Nanobody replacements against a pyridoxamine 5'-phosphate oxidase N-terminal domain-containing protein

The target is a pyridoxamine 5'-phosphate oxidase N-terminal domain-containing protein from Eubacteriales.

Target sequence: MENVNVVAKYLQDSKVWYLATNGEAGPDVRPMGIAIPYNGKLYFILAKPMNLHKQLQIDGKVAISAYYDEKILRLYGAAVLDDTDETKDAFISMSEQIEQMFPKEVIAPYYLKDTKASIGSMGGESESYEF

Starting nanobody, numbered sequentially like the target: QVQLVETGGGLVQPGGSLRLSCTASGFTVSDNYMNWVRQAPGKGLEWLSGIFPGDGYTYYADSVKGRFTISRDNAKNTLYLQMNSLQPDDTAVYFCAKDIDTDGFFGLGPEYYIWGQGTQVTVSS

Every binding outcome here is computed from predicted structures, with nothing measured.

Step 1. Does Leu108 to Pro, in CDR3, reduce the binder's affinity for the target?

Prediction: No, affinity seems to increase. Leucine lies against target Val16 and Pro31, whereas proline meets target Ile34 and Gln97. Binder Tyr113 also gains target Met101, while binder Phe106 leaves target Met50. Proline restricts the backbone and may settle the loop into a more suitable shape. This variant becomes the template, the design on which further replacements are made.

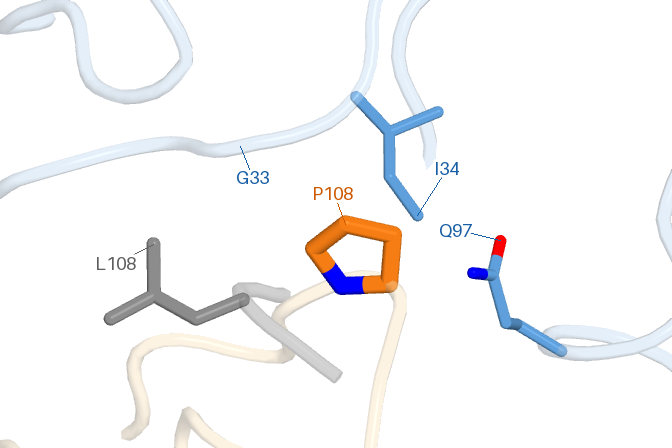
Leu108 to Pro near target Gly33, Ile34 and Gln97, with the old binder overlaid on the new pose (old side chain gray, new orange, target blue). These views use one predicted model apiece and draw its polar contacts as dashes; the text counts only contacts that most of the models share.

Step 2. How would binding shift if the binder took on Asp103 to Tyr in CDR3?

Prediction: It would likely weaken greatly. Aspartate forms a salt bridge with target Arg30, despite the like charge of target Asp28 nearby. With tyrosine, the binder cannot be placed reliably, so lost charge and added bulk are only possible causes. The template stays.

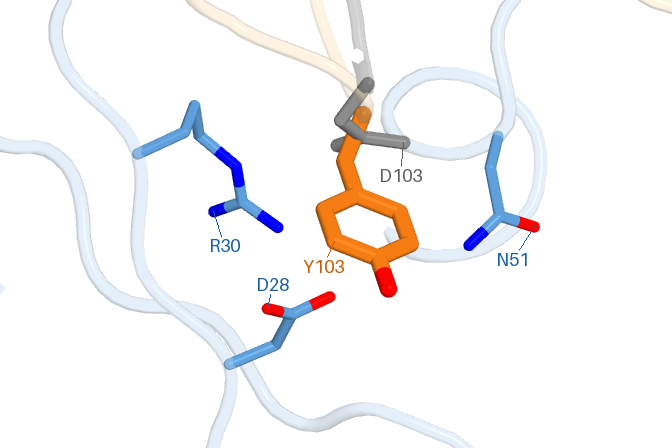
Asp103 to Tyr beside target Asp28, Arg30 and Asn51.

Step 3. How does the CDR3 variant Gly109 to Ala stack up against the template on binding?

Prediction: Roughly level. Both residues only graze target Gln97. Binder Trp47 gains target Gln100, and binder Tyr59 and Phe105 gain hydrogen bonds to the target backbone, but binder Pro108 loses target Ile34. These shifts bring no evident net benefit, and glycine stays.

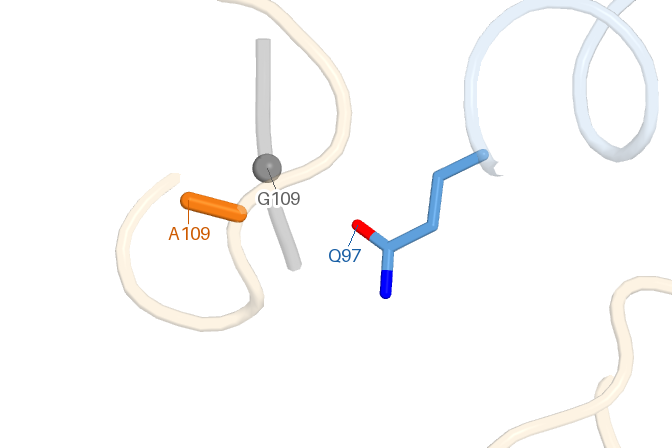
Gly109 to Ala beside target Gln97.

Step 4. Does Tyr113 to Val, in CDR3, reduce the binder's affinity?

Prediction: Yes, affinity seems to decrease. Tyrosine rests on Met101 in a target helix, while valine finds no lasting contact, and binder Pro108 loses target Ile34. Aromatic rings pair well with methionine, and valine is probably too short to reach it. Tyrosine stays.

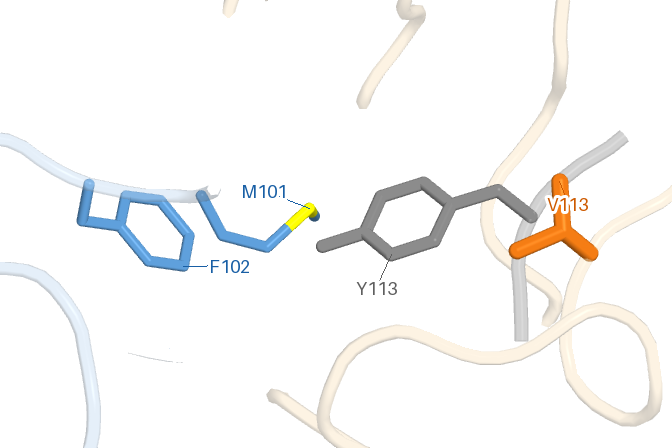
Tyr113 to Val near target Met101 and Phe102.

Step 5. How would binding shift with binder Tyr113 to Pro?

Prediction: It would likely weaken sharply. The ring that meets target Met101 is gone, and no dependable arrangement of the complex emerges. Proline may also distort the backbone at the end of CDR3, which could explain why it fares worse than valine. The template is unchanged.

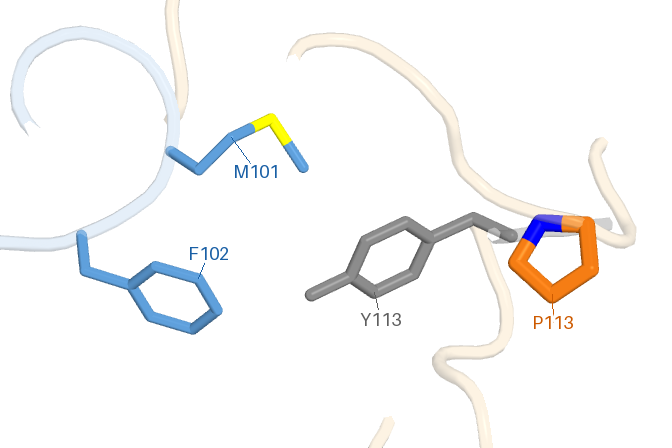
Tyr113 to Pro, overlaid on the earlier design's pose, with target Met101 and Phe102.

Step 6. How does binder Gly109 to Leu compare with the template?

Prediction: About even. Glycine brushes target Gln97, and leucine has no consistent partner. Much as with alanine, neighboring contacts form while binder Pro108 loses target Ile34. The side chain here seems to contribute little, and glycine is kept.

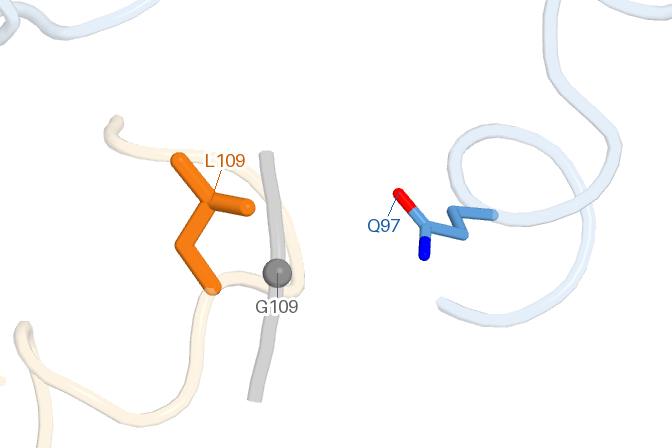
Gly109 to Leu beside target Gln97.

Step 7. Does Gly104 to Val, in CDR3, lower the binder's affinity?

Prediction: Yes, affinity seems to fall. Glycine just skims target Met50, whereas valine presses against target Arg30, Met32 and Leu52, and binder Asp103 gains a hydrogen bond to the backbone of target Asn51. These added contacts do not explain the decline. The loop may need a backbone shape that glycine adopts more easily than branched valine. Glycine stays.

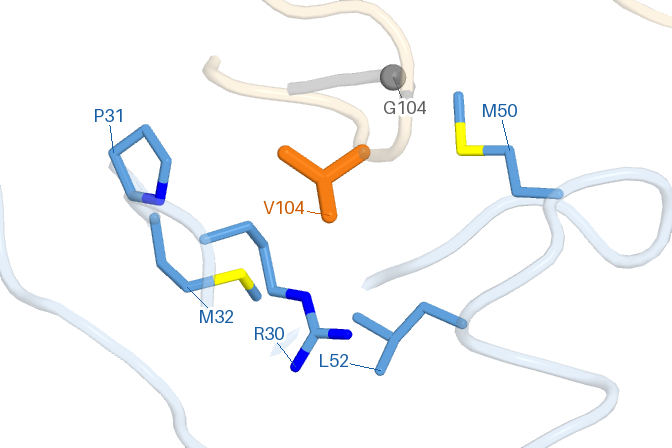
Gly104 to Val among target Arg30, Pro31, Met32, Met50 and Leu52.

Step 8. How would binding shift if the binder took on Tyr57 to Phe in CDR2?

Prediction: It would probably not shift. Both rings lie against target Pro49, and phenylalanine also meets target Val106. The hydroxyl appears dispensable on this nonpolar patch, but removing it offers no clear gain. The template keeps tyrosine.

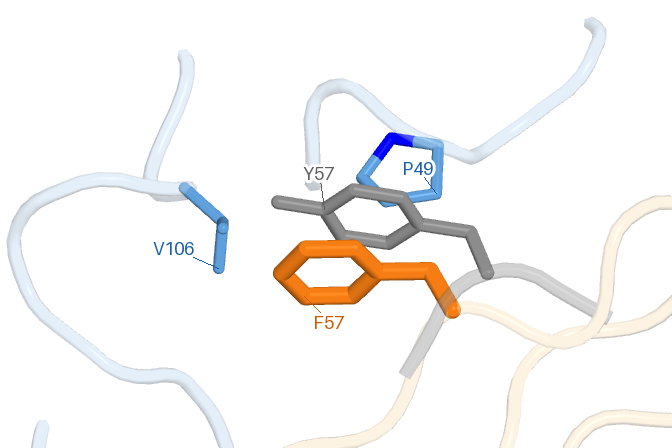
Tyr57 to Phe near target Pro49 and Val106.

Step 9. How does binder Pro108 to Gly stack up against the template?

Prediction: Behind it. Proline sits against target Ile34 and Gln97, while glycine only brushes target Gln97 and Met101. Binder Tyr113 loses target Met101 and binder Tyr33 loses target Phe102, although binder Tyr59 and Asp103 gain contacts. Proline outranks both larger leucine and smaller glycine, which suggests that its rigid shape matters. It stays.

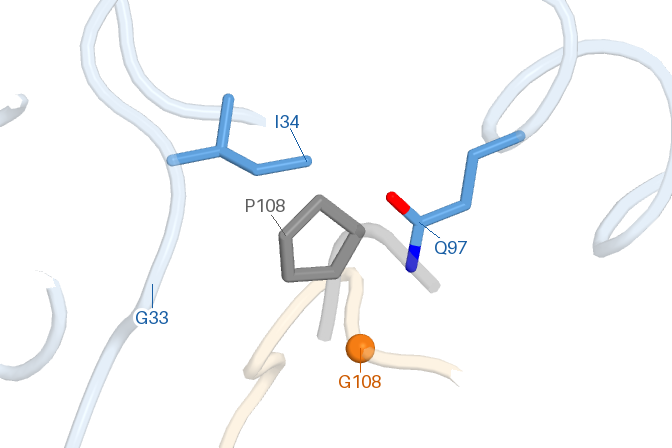
Pro108 to Gly near target Gly33, Ile34 and Gln97.

Step 10. Does Phe106 to Leu, in CDR3, reduce the binder's affinity?

Prediction: No, affinity seems to rise. Phenylalanine makes only glancing contact with target Ile34, whereas leucine nestles against target Val16, Pro31 and Met32. Binder Phe105 and Tyr59 gain hydrogen bonds to the backbones of target Gly33 and Met101, respectively, and binder Pro108 trades target Ile34 for Ile98. The smaller, more flexible side chain probably fits this hydrophobic patch better. This becomes the template.

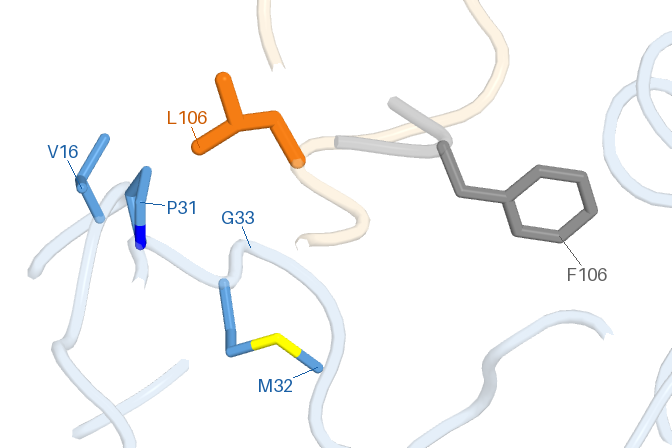
Phe106 to Leu, with the old binder overlaid on the new pose, near target Val16, Pro31, Met32 and Gly33.

Step 11. How would binding respond to Thr102 to Pro in the binder's CDR3?

Prediction: It would probably hold steady. Threonine has no regular contact with the target, and proline scarcely reaches target Met50. Binder Leu106 loses target Met32 without evident cost. Stiffening the loop here seems to add nothing, so threonine stays.

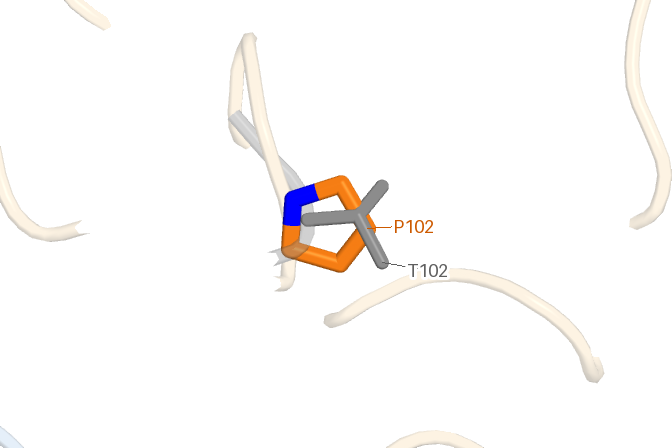
Thr102 to Pro, with no target residue close enough to draw.

Step 12. How does the CDR3 variant Asp99 to Glu compare with the template?

Prediction: Roughly level. Aspartate grazes target Met101, and glutamate keeps the charge but finds no stable partner. Neither acid appears to contribute much directly to the interface. Aspartate is kept.

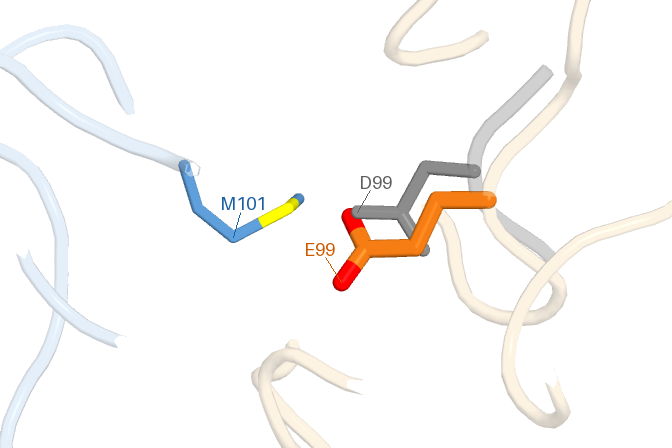
Asp99 to Glu near target Met101.

Step 13. Does Tyr33 to Lys, in CDR1, reduce the binder's affinity?

Prediction: No, affinity seems to increase. Tyrosine hydrogen bonds to the backbone of target Met101 and leans on target Phe102. Lysine keeps only the latter contact, and binder Pro108 loses target Ile98, so the contacts do not account for the gain. Lysine's positive charge might favor the aromatic ring, though that is conjecture. This becomes the template.

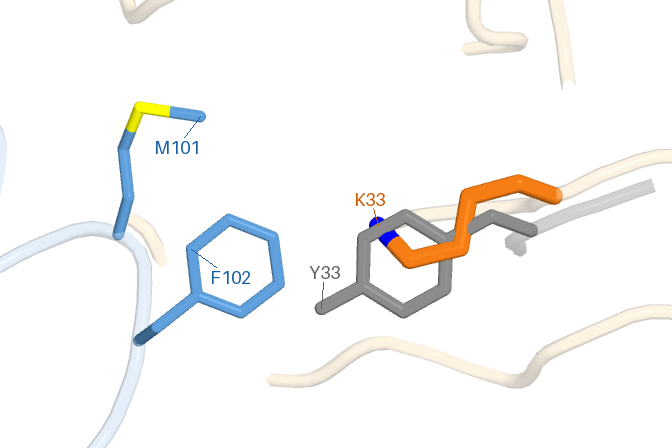
Tyr33 to Lys beside target Met101 and Phe102.

Step 14. How would binding shift if the binder took on Phe105 to Thr in CDR3?

Prediction: It would probably not shift. Both residues form a backbone hydrogen bond with target Gly33 and touch target Ile45 and Phe102. Threonine gives up target Ile34 and Leu46 but adds a hydrogen bond to the backbone of target Ile45, while binder Trp47 loses target Met101. The new bond may offset the lost packing. Phenylalanine stays.

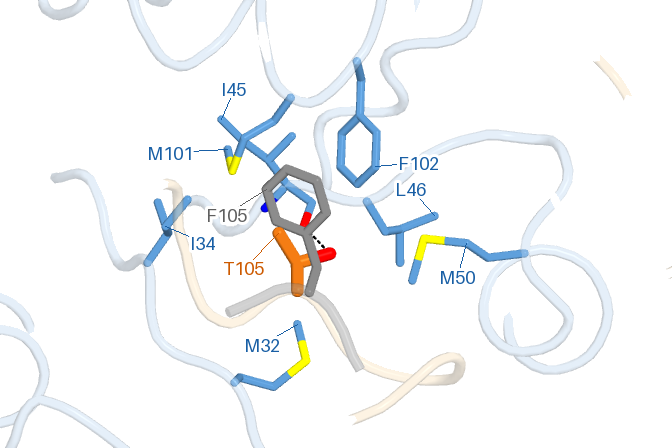
Phe105 to Thr among target residues including Ile34, Ile45, Leu46 and Phe102.

Step 15. How does the CDR3 variant Asp103 to Glu stack up against the template?

Prediction: Ahead of it. In this template both acids lie against Arg30 on a target strand, so the contacts leave the difference unexplained. Glutamate's extra length may place its negative charge more comfortably near the arginine, a reading consistent with the poor showing of uncharged tyrosine. The replacement is kept.

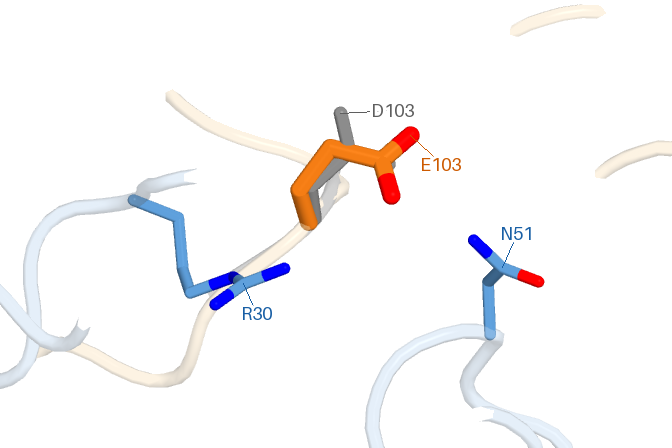
Asp103 to Glu beside target Arg30 and Asn51.

The best design overall combines Tyr33 to Lys, Asp103 to Glu, Phe106 to Leu and Leu108 to Pro. It ranks far above the start in predicted binding, with a confidently modelled interface.

Final sequence: QVQLVETGGGLVQPGGSLRLSCTASGFTVSDNKMNWVRQAPGKGLEWLSGIFPGDGYTYYADSVKGRFTISRDNAKNTLYLQMNSLQPDDTAVYFCAKDIDTEGFLGPGPEYYIWGQGTQVTVSS

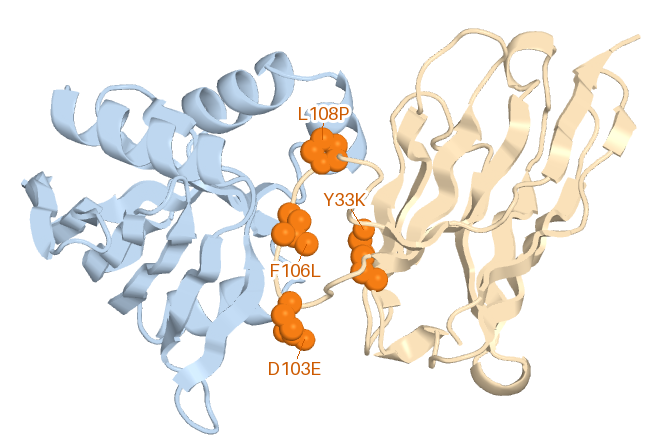
The final complex, with the target pale blue, the binder pale orange and side chains that differ from the start as orange spheres.

For this target, the predictions favor a largely hydrophobic interface led by CDR3. They prefer leucine at binder position 106 against target Val16, Pro31 and Met32, proline at 108 beside target Gln97, and tyrosine at 113 on target Met101. Binder position 105 pairs its backbone with target Gly33 and accepts phenylalanine or threonine. Among charged residues, they favor binder Glu103 by target Arg30 and binder Lys33 by target Phe102.

Aromatic residues complete the modelled site, with binder Phe52 and Tyr57 on target Pro49 and framework Trp47 and Tyr59 on target Met101, alongside a salt bridge from binder Lys65 to target Glu105. Binder positions 57, 99, 102 and 109 tolerate the replacements tried without benefit. The predictions argue against tyrosine at binder position 103, glycine at 108, valine or proline at 113, and valine in place of Gly104, even though that valine touches more of the target.